# Shaping a nanobody against a SirB1 N-terminal domain protein

An arginine on a helix stood out at this binding site, with acidic side chains nearby and nanobody loops reaching around it. It belonged to the target, a SirB1 N-terminal domain-containing protein from Actinomycetota.

Target sequence: MSECMRSEVHGAKSSGSTIRRVGSSTRDSAWAKRRFLDEVSAGGDIALDELAILLPAAIGAVREVDLVGGLTRLDEMAVRVEIPTFAGVCRALFSADFGLRGHRDDYYDPNNSFIETVLDTGRGIPISLSVIAIEVGRRVGVDIVGVGMPGHFLIAERPDTGIIPELFADPFHGDALLDRRGCADLFARLLGAAQQFDVRFLAVTPPMSIVERMLNNLKAIYLRNGDLARLRGVMSLRAAFPGLGRAESDEFRRLMAPFN

Starting nanobody: EVQLLESGGGEVQPGGSLRLSCAASGFTFSRNAMSWYRQAPGKQREWVSTIFPAGPTKYAESVKGRFTISRDNAKNTLYLQMSSLRAEDTAVYYCATIVQRSTYWESTLIEYWGQGTLVTVKP

Here is the predicted structure of the unmutated complex.
């Protein structure tokens, strides 16, 4: 509380204004849900960072959110990127200054899906770590995309042509760079040799599909944990989407069953 | 349509000051990092400074302490306050940004540049 209030007071000094909301940037769960739904429904440019920051409050997992504060944290990470390349962002985030990595021992903790909690703990799941990389990349002008490989989530450098990248990273396991063969090897290690790899699994996942997949992950977690209130919160947000492909939803549930 | 329009360039004596402005339109200014670049005659374009959406800044070593980048999100305007100017600061200064255009199923990053404003520091 005191550190937040000092920061907010600092930001309010410009004209000596008596603005009603000066010095406070936190909003409640109802506001966060409304803002999330408005952004999803608008059909325009998507603010992946805002949706990811709003997410825990929008589903009722926390009482309030500081959207400006969350955006500021991503900006401050971007300042620390020394070399604005795909490799440079990966090194800054996943090994050098920030050391973000996967949380294998506690996969079913919903907090690993909330990017501010990931920033606080240094641990996340593949998709939350990837959202951080995408949004830090955007800030430094590095075009990082998500890749929704079955059973896992990767990041990649946007391809020059087509929709299947050539250069990838796996934030869950570190900053090592992968080519398509490396991704196929990873797929085999994670899902077993009996699962047939298809290079089309490495296609770019657009921002709204990333948000849908984050909600699918949370739905599975809350169902497993028996948290019906958060499950209903997640389902109410999912209802605003034009729909997940049934094949993707069914495949995700099947592939993630051993880990739920 | 994204537009970036620089102004404020001119001639100045060594040690002098200038303030550059960049009026921006056609995108959500407050959500995008904004940058200044410069290109001296016969040289490659070089990065000068960036200000991120929420206010954090970053500077090239050659201008640190002499230049101050700022933004006014209410006016969609980027600024560069230059002081202690040197002959090597003579260049065309460009405002730049990278805008994400995201449809429901696609996204791209598109680089936009202003036409530039000339700063000349006399010998």
């Amino acid at each position: 509380m005191s550190e937040c209030m000092r920061s907010e007071v600092h930001g309010a000094k410009s004209s000596g204004s008596t603005i009603r909301r000066v010095g406070s940037s936190t909003r409640d769960s109802a506001w966060a849900k409304r803002r999330f739904l408005d952004e999803v429904s608008a059909g325009g440019d998507i603010a992946l960072d805002e949706l990811a920051i709003l997410l825990p409050a929008a589903i009722g997992a926390v009482r309030e959110v500081d959207l400006v504060g969350g955006l500021t944290r991503l900006d401050e990470m971007a300042v620390r990127v020394e070399i604005p390349t795909f490799a440079g962002v990966c090194r800054a985030l996943f090994s050098a200054d920030f050391g973000l990595r996967g949380h294998r021992d506690d996969y079913y903790d919903p907090n690993n899906s909330f990017i501010e909690t990931v920033l606080d703990t240094g641990r996340g799941i593949p998709i939350s770590l990837s959202v951080i990389a995408i949004e830090v990349g955007r800030r430094v002008g590095v075009d990082i995309v998500g890749v929704g490989m079955p059973g896992h989530f990767l990041i990649a450098e946007r391809p020059d042509t087509g929709i299947i990248p050539e250069l990838f990273a796996d934030p869950f396991h570190g900053d090592a760079l992968l080519d398509r063969r490396g991704c196929a090897d990873l797929f085999a290690r994670l899902l077993g040799a009996a699962q047939q790899f298809d290079v089309r699994f490495l296609a770019v996942t657009p921002p709204m599909s990333i948000v849908e997949r984050m909600l699918n992950n949370l739905k599975a977690i809350y169902l497993r944990n028996g948290d019906l209130a958060r499950l209903r919160g997640v389902m109410s947000l999912r209802a605003a989407f034009p729909g997940l492909g049934r094949a993707e939803s069914d495949e995700f549930r099947r592939l993630m069953a051993p880990f739920n | 349509e994204v537009q970036l329009l620089e102004s404020g360039g001119g001639e100045v004596q060594p040690g002098g000051s200038l303030r550059l402005s960049c009026a921006a339109s056609g995108f959500t200014f407050s959500r995008n990092a904004m940058s200044w670049y410069r290109q001296a005659p016969g040289k490659q374009r070089e990065w000068v400074s960036t200000i991120f959406p929420a206010g954090p800044t970053k500077y090239a070593e050659s201008v640190k302490g002499r230049f101050t980048i700022s933004r006014d999100n209410a006016k969609n305007t980027l600024y560069l306050q230059m002081s202690s100017l040197r002959a090597e600061d003579t260049a065309v200064y460009y405002c730049a940004t990278i805008v994400q255009r995201s449809t429901y199923w696609e996204s791209t990053l598109i680089e936009y540049w202003g036409q530039g404003t000339l700063v000349t520091v006399k010998p």

All structures and effects were computed rather than measured, each effect by comparing predicted interfaces.

That arginine was R138. At the start, the binder's R31 in CDR1 made a backbone hydrogen bond to it and formed salt bridges with target D49 and E50. CDR2 lay against the target helix carrying T72, D75, A78 and V79, while CDR3 spread over the target's loops, from D45 to P242.

## Trial 1: F52→H

The CDR2 substitution F52→H was predicted to destabilize the complex severely. The phenylalanine had packed between two helical stretches of the target, against D75, A78 and V79 on one and R139 on the other. With histidine, the nanobody could not be placed reliably. A smaller, more polar ring probably covered this partly hydrophobic patch poorly. The starting design remained the parent, the best design so far.

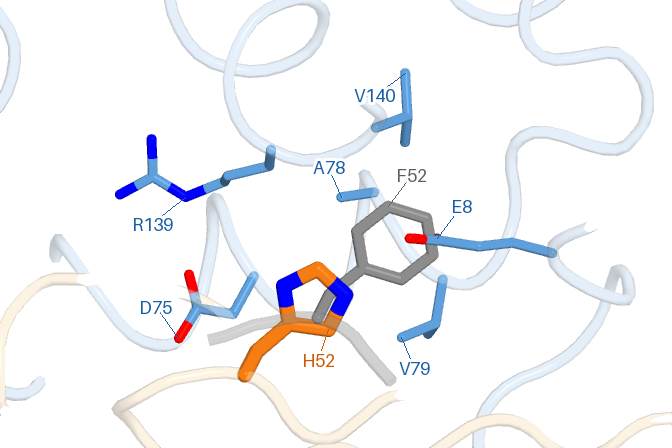
F52→H, with the old side chain in gray, the new one in orange, and target residues including D75, A78, V79 and R139 in blue. Only one of the repeated predictions is pictured each time, with dashes for its possible hydrogen bonds; the text counts only contacts that most of the models share.

## Trial 2: F52→L

With F52→L, the nanobody was predicted to bind far more weakly, and the parent stood. No dependable pose emerged. Leucine is hydrophobic but lacks a broad, flat face, which suggested that greasiness alone could not replace the ring against target A78, V79 and R139.

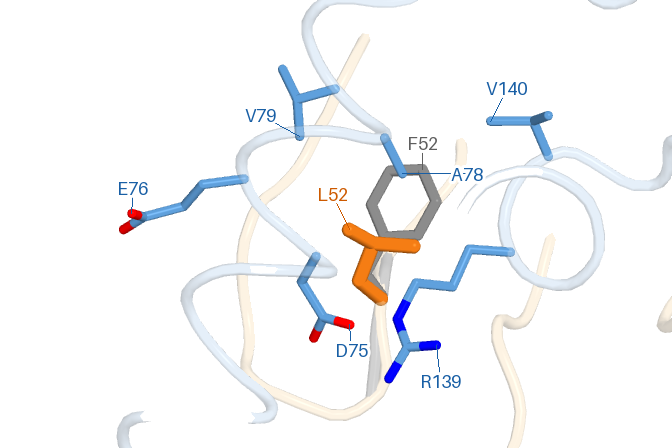
F52→L laid onto the parent's pose, beside target D75, A78, V79 and R139.

## Trial 3: F52→K and L109→K

The predicted effect of combining F52→K with L109→K in CDR3 was strongly negative, and neither was kept. The binder's L109 had packed on target D143, a plausible partner for lysine, but the pose was too uncertain to show any pairing. A charge in place of the F52 ring was the likelier culprit, although the two substitutions were not separated.

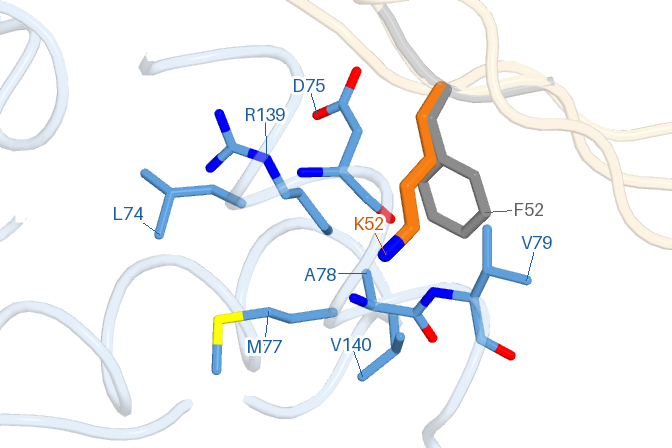
F52→K laid onto the parent's pose, among target D75, A78, V79 and R139.

## Trial 4: N32→Y

N32→Y, in CDR1, was predicted to stabilize the complex, and this variant became the parent. Asparagine had only grazed target R138, and tyrosine did no more. The pose shifted, but the residue's own contacts did not explain the gain.

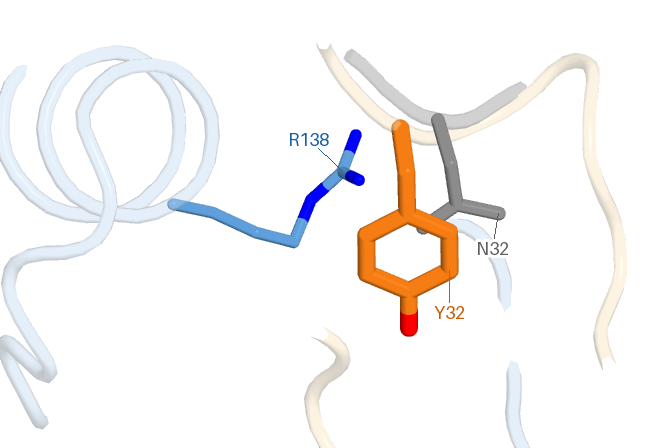
N32→Y beside target R138.

## Trial 5: F52→Y

F52→Y was predicted to destabilize the complex greatly and was dropped. Tyrosine only adds a hydroxyl to the ring that had rested on target A78 and V79, yet the binding mode became uncertain. The ring's tip may have had no room or no hydrogen-bonding partner for that group.

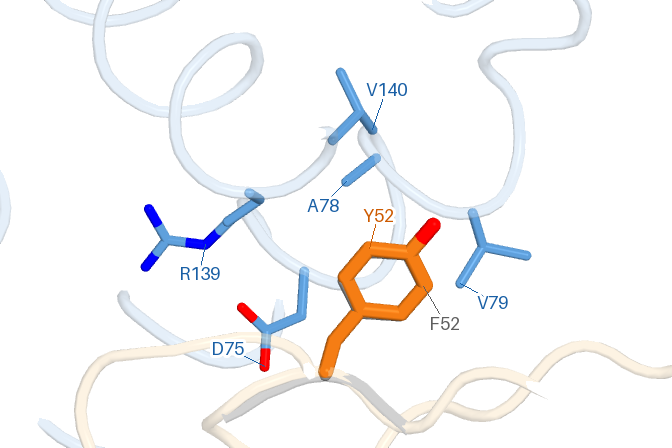
F52→Y superimposed on the parent's pose, with target D75, A78, V79 and R139.

## Trial 6: P53→L

With P53→L in CDR2, the nanobody was predicted to bind far more tightly, and the substitution joined Y32 in the parent. Proline had hardly reached target D75. Leucine made a backbone hydrogen bond to it and packed on target R139. Proline has no amide hydrogen to donate, so replacing it plausibly supplied both a donor for the aspartate and a side chain to cover the arginine's aliphatic stem.

The pose moved as well. The binder's R31 traded its salt bridge with target D49 for bridges with E39 and E50, leaving the like charge of R138 but approaching that of R35. Binder L109 lost its packing on target V142.

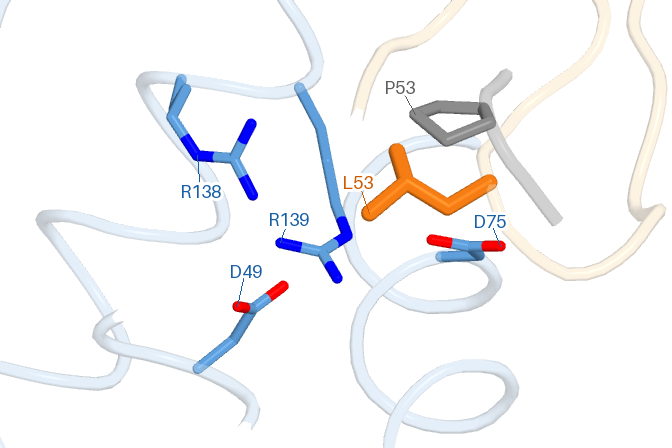
P53→L with target D49, D75, R138 and R139.

## Trial 7: A54→Q and Q100→R

Together, A54→Q in CDR2 and Q100→R in CDR3 had a positive predicted effect, and both were carried forward. Q54 did what alanine had done, packing on target L71 and T72 with a backbone hydrogen bond to D75. R100 kept glutamine's hydrogen bond to the target's I46 backbone, added a salt bridge with E135 and packed on R138 despite their shared charge.

As the pose shifted, binder F52 reached target V140, S102 bonded to the target's I46 backbone, and P56 left target T72. The new contacts pointed toward the arginine, but this trial could not apportion the credit.

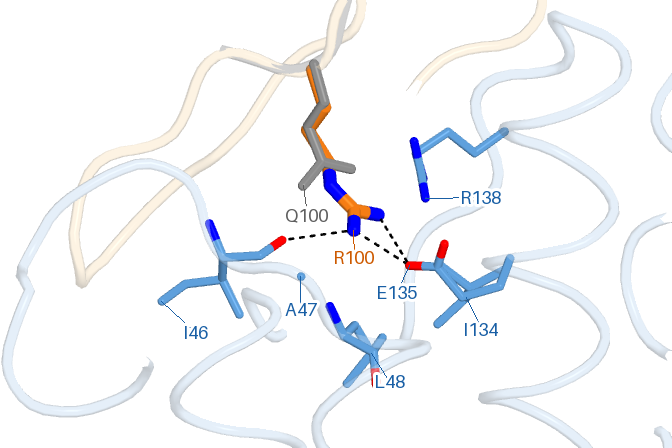
Q100→R among target I46, I134, E135 and R138.

## Trial 8: F52→D

The predicted effect of F52→D was strongly negative, leaving the parent unchanged. No trustworthy pose remained. Aspartate presumably gave up the ring's packing on target A78, V79 and V140 while bringing a negative charge close to D75.

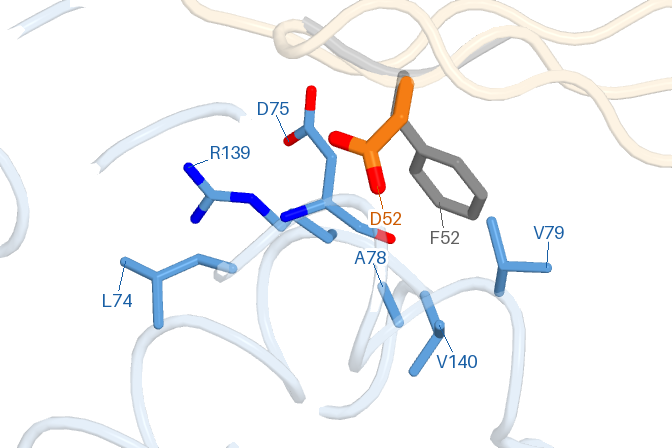
F52→D laid onto the parent's pose, near target D75, A78, V79, R139 and V140.

## Trial 9: R100→G

R100→G was predicted to destabilize the complex, so arginine stayed. Glycine merely brushed target D45, and the interactions with target I46, E135 and R138 disappeared, as did the hydrogen bond from binder S102 to I46. The side chain at position 100 therefore seemed to contribute, although glycine may also have loosened the loop.

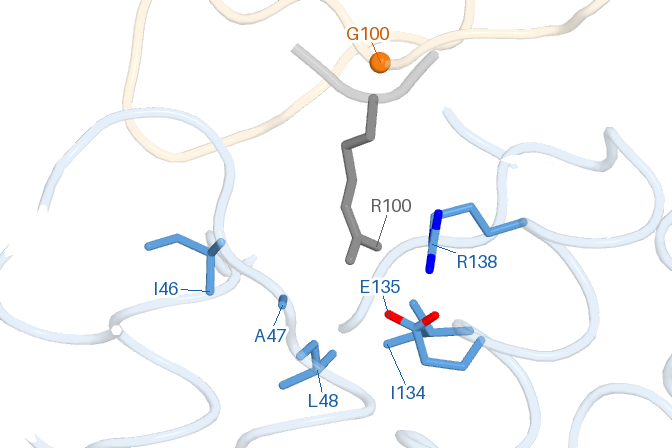
R100→G with target I46, E135 and R138.

## Trial 10: F52→W

The F52→W variant was predicted to bind more weakly and was set aside. Unlike the earlier replacements here, tryptophan held a defined pose, packing on target D75, A78, V79 and R139 and donating a hydrogen bond to the R139 backbone. It lost target V140, however. In CDR3, L109 gained target G141, while S102 lost its bond to target I46 and Y104 left target P242. A large aromatic face seemed to suit the patch, but the bulkier indole probably disturbed the wider fit.

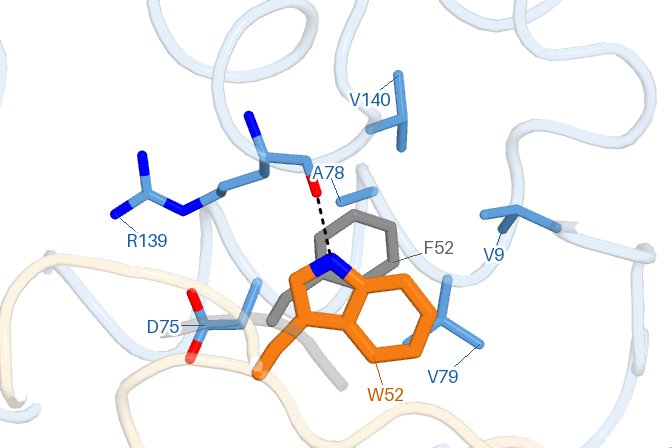
F52→W against target D75, A78, V79, R139 and V140.

## Trial 11: G55→P and S102→T

G55→P in CDR2, paired with S102→T in CDR3, was predicted to destabilize the complex severely, and both were discarded. Glycine had lightly touched target D75, whereas proline made no consistent contact. Serine's hydrogen bonds with target D45 and I46 gave way to threonine packing on G44.

In the shifted pose, binder Q54 and T108 picked up target V68 and R158, respectively, while F52 and Y104 lost target V140 and P242. Proline may have distorted a turn that needed glycine's flexibility, but neither substitution was tested alone.

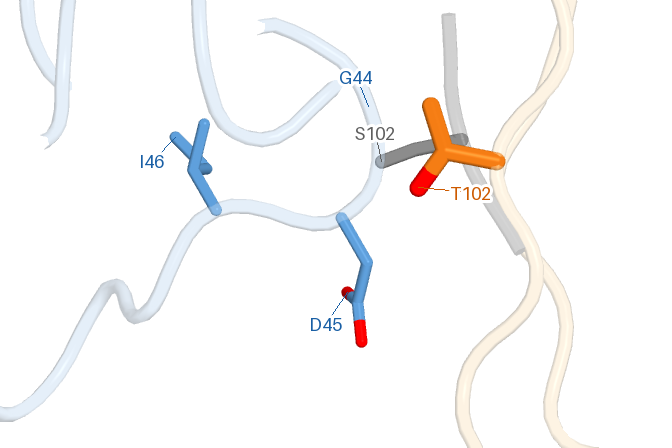
S102→T beside target G44, D45 and I46.

## Trial 12: R100→Y and S102→G

R100→Y with S102→G left predicted binding about the same, and the parent was retained. Tyrosine still packed on target R138 but lacked arginine's links to E135 and I46, and glycine gave up serine's hydrogen bonds. Further along CDR3, W105, T108 and L109 gained contacts with target P206, D143 and G141, respectively. Binder Y104 lost target P242, and S107 lost target P207 and its side-chain bond to R158. The gains may have offset the losses, suggesting that this loop had more than one workable arrangement.

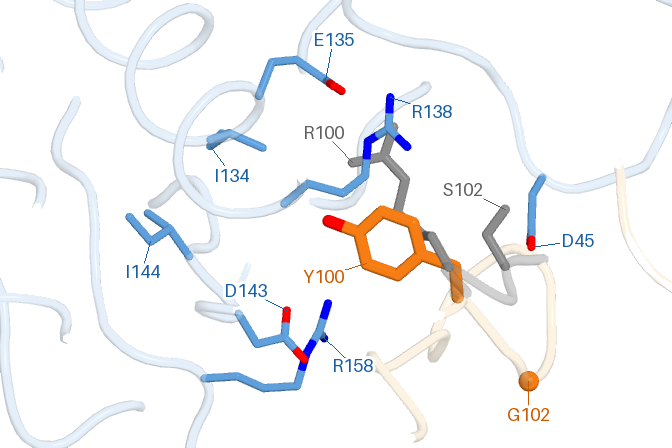
R100→Y and S102→G, with target D45, E135, R138, D143 and R158.

## Trial 13: S107→R

The predicted effect of S107→R in CDR3 was roughly neutral, and it was not adopted. The backbone hydrogen bond to target R158 survived, while serine's side-chain bond to R158 and packing on P207 were lost. Binder R100 left target R138 and switched its salt bridge from E135 to D143, and S102 released target I46. Meanwhile, binder Q54 and P56 gained packing on target V68 and T72. Neither the serine hydroxyl nor that particular salt bridge appeared indispensable.

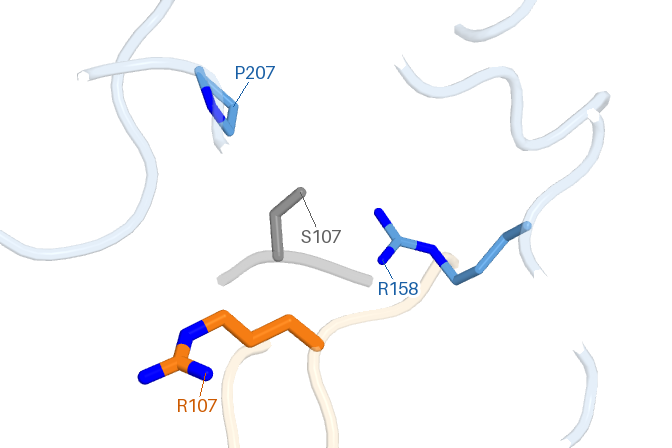
S107→R next to target R158 and P207.

## Trial 14: R100→I

With R100→I, the nanobody was predicted to bind more weakly, so the parent kept its arginine. Isoleucine packed on target R138, G141 and D143, but its side chain could not bond to I46 or E135. The pose shifted, returning binder R31 from target E39 and R35 toward D49 and R138. Binder P56 gained target T72, and S102 lost its bond to target I46. Hydrophobic packing alone apparently could not match a long side chain with a polar tip.

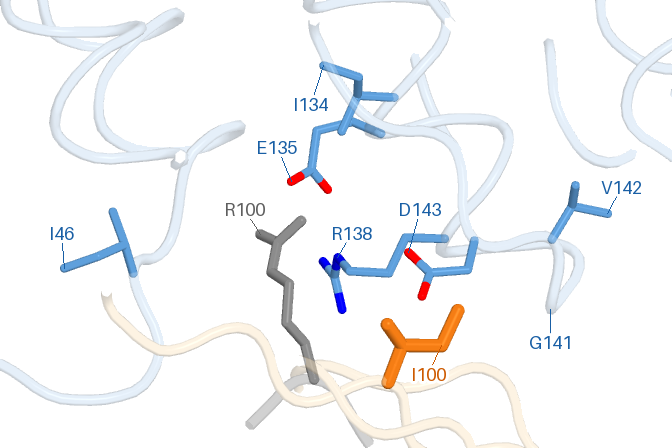
R100→I among target I46, E135, R138, G141 and D143.

## What the target wants from a binder

The best design came from trial 7 and carried N32→Y, P53→L, A54→Q and Q100→R. It was predicted to bind far more tightly than the starting nanobody, with a confidently modelled interface.

Final nanobody: EVQLLESGGGEVQPGGSLRLSCAASGFTFSRYAMSWYRQAPGKQREWVSTIFLQGPTKYAESVKGRFTISRDNAKNTLYLQMSSLRAEDTAVYYCATIVRRSTYWESTLIEYWGQGTLVTVKP

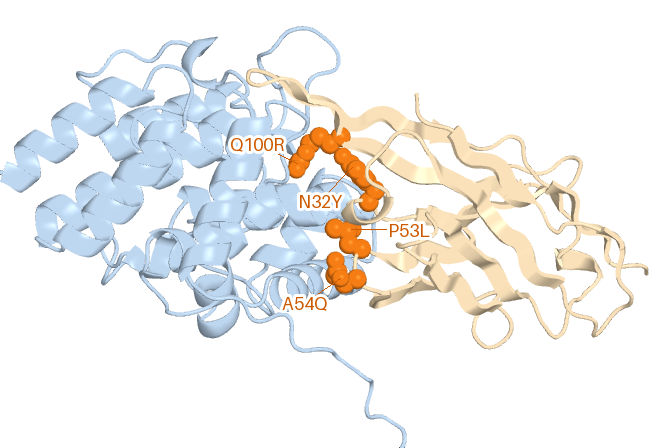
The final complex, with the target in pale blue, the binder in pale orange and the side chains that differ from the start as orange spheres.

Above all, the predictions favored phenylalanine at binder position 52, packed between the target's D75–V79 stretch and R139–V140. Smaller, charged or hydroxyl-bearing replacements were very costly, and even tryptophan fell short. Beside it they favored leucine over proline at 53, with the CDR2 backbone bonding to target D75. Tyrosine at binder position 32 helped for unclear reasons, and the contribution of Q54 was never isolated. Binder R31 and K58 supplied salt bridges and bonds to the target backbone, respectively, but were not varied.

In CDR3, the predictions favored a long, polar-tipped side chain at 100, lying near target R138. Arginine served, as did tyrosine when paired with G102, whereas glycine and isoleucine were disfavored. Position 107 accepted either serine or arginine, but P55 with T102 was a combination to avoid.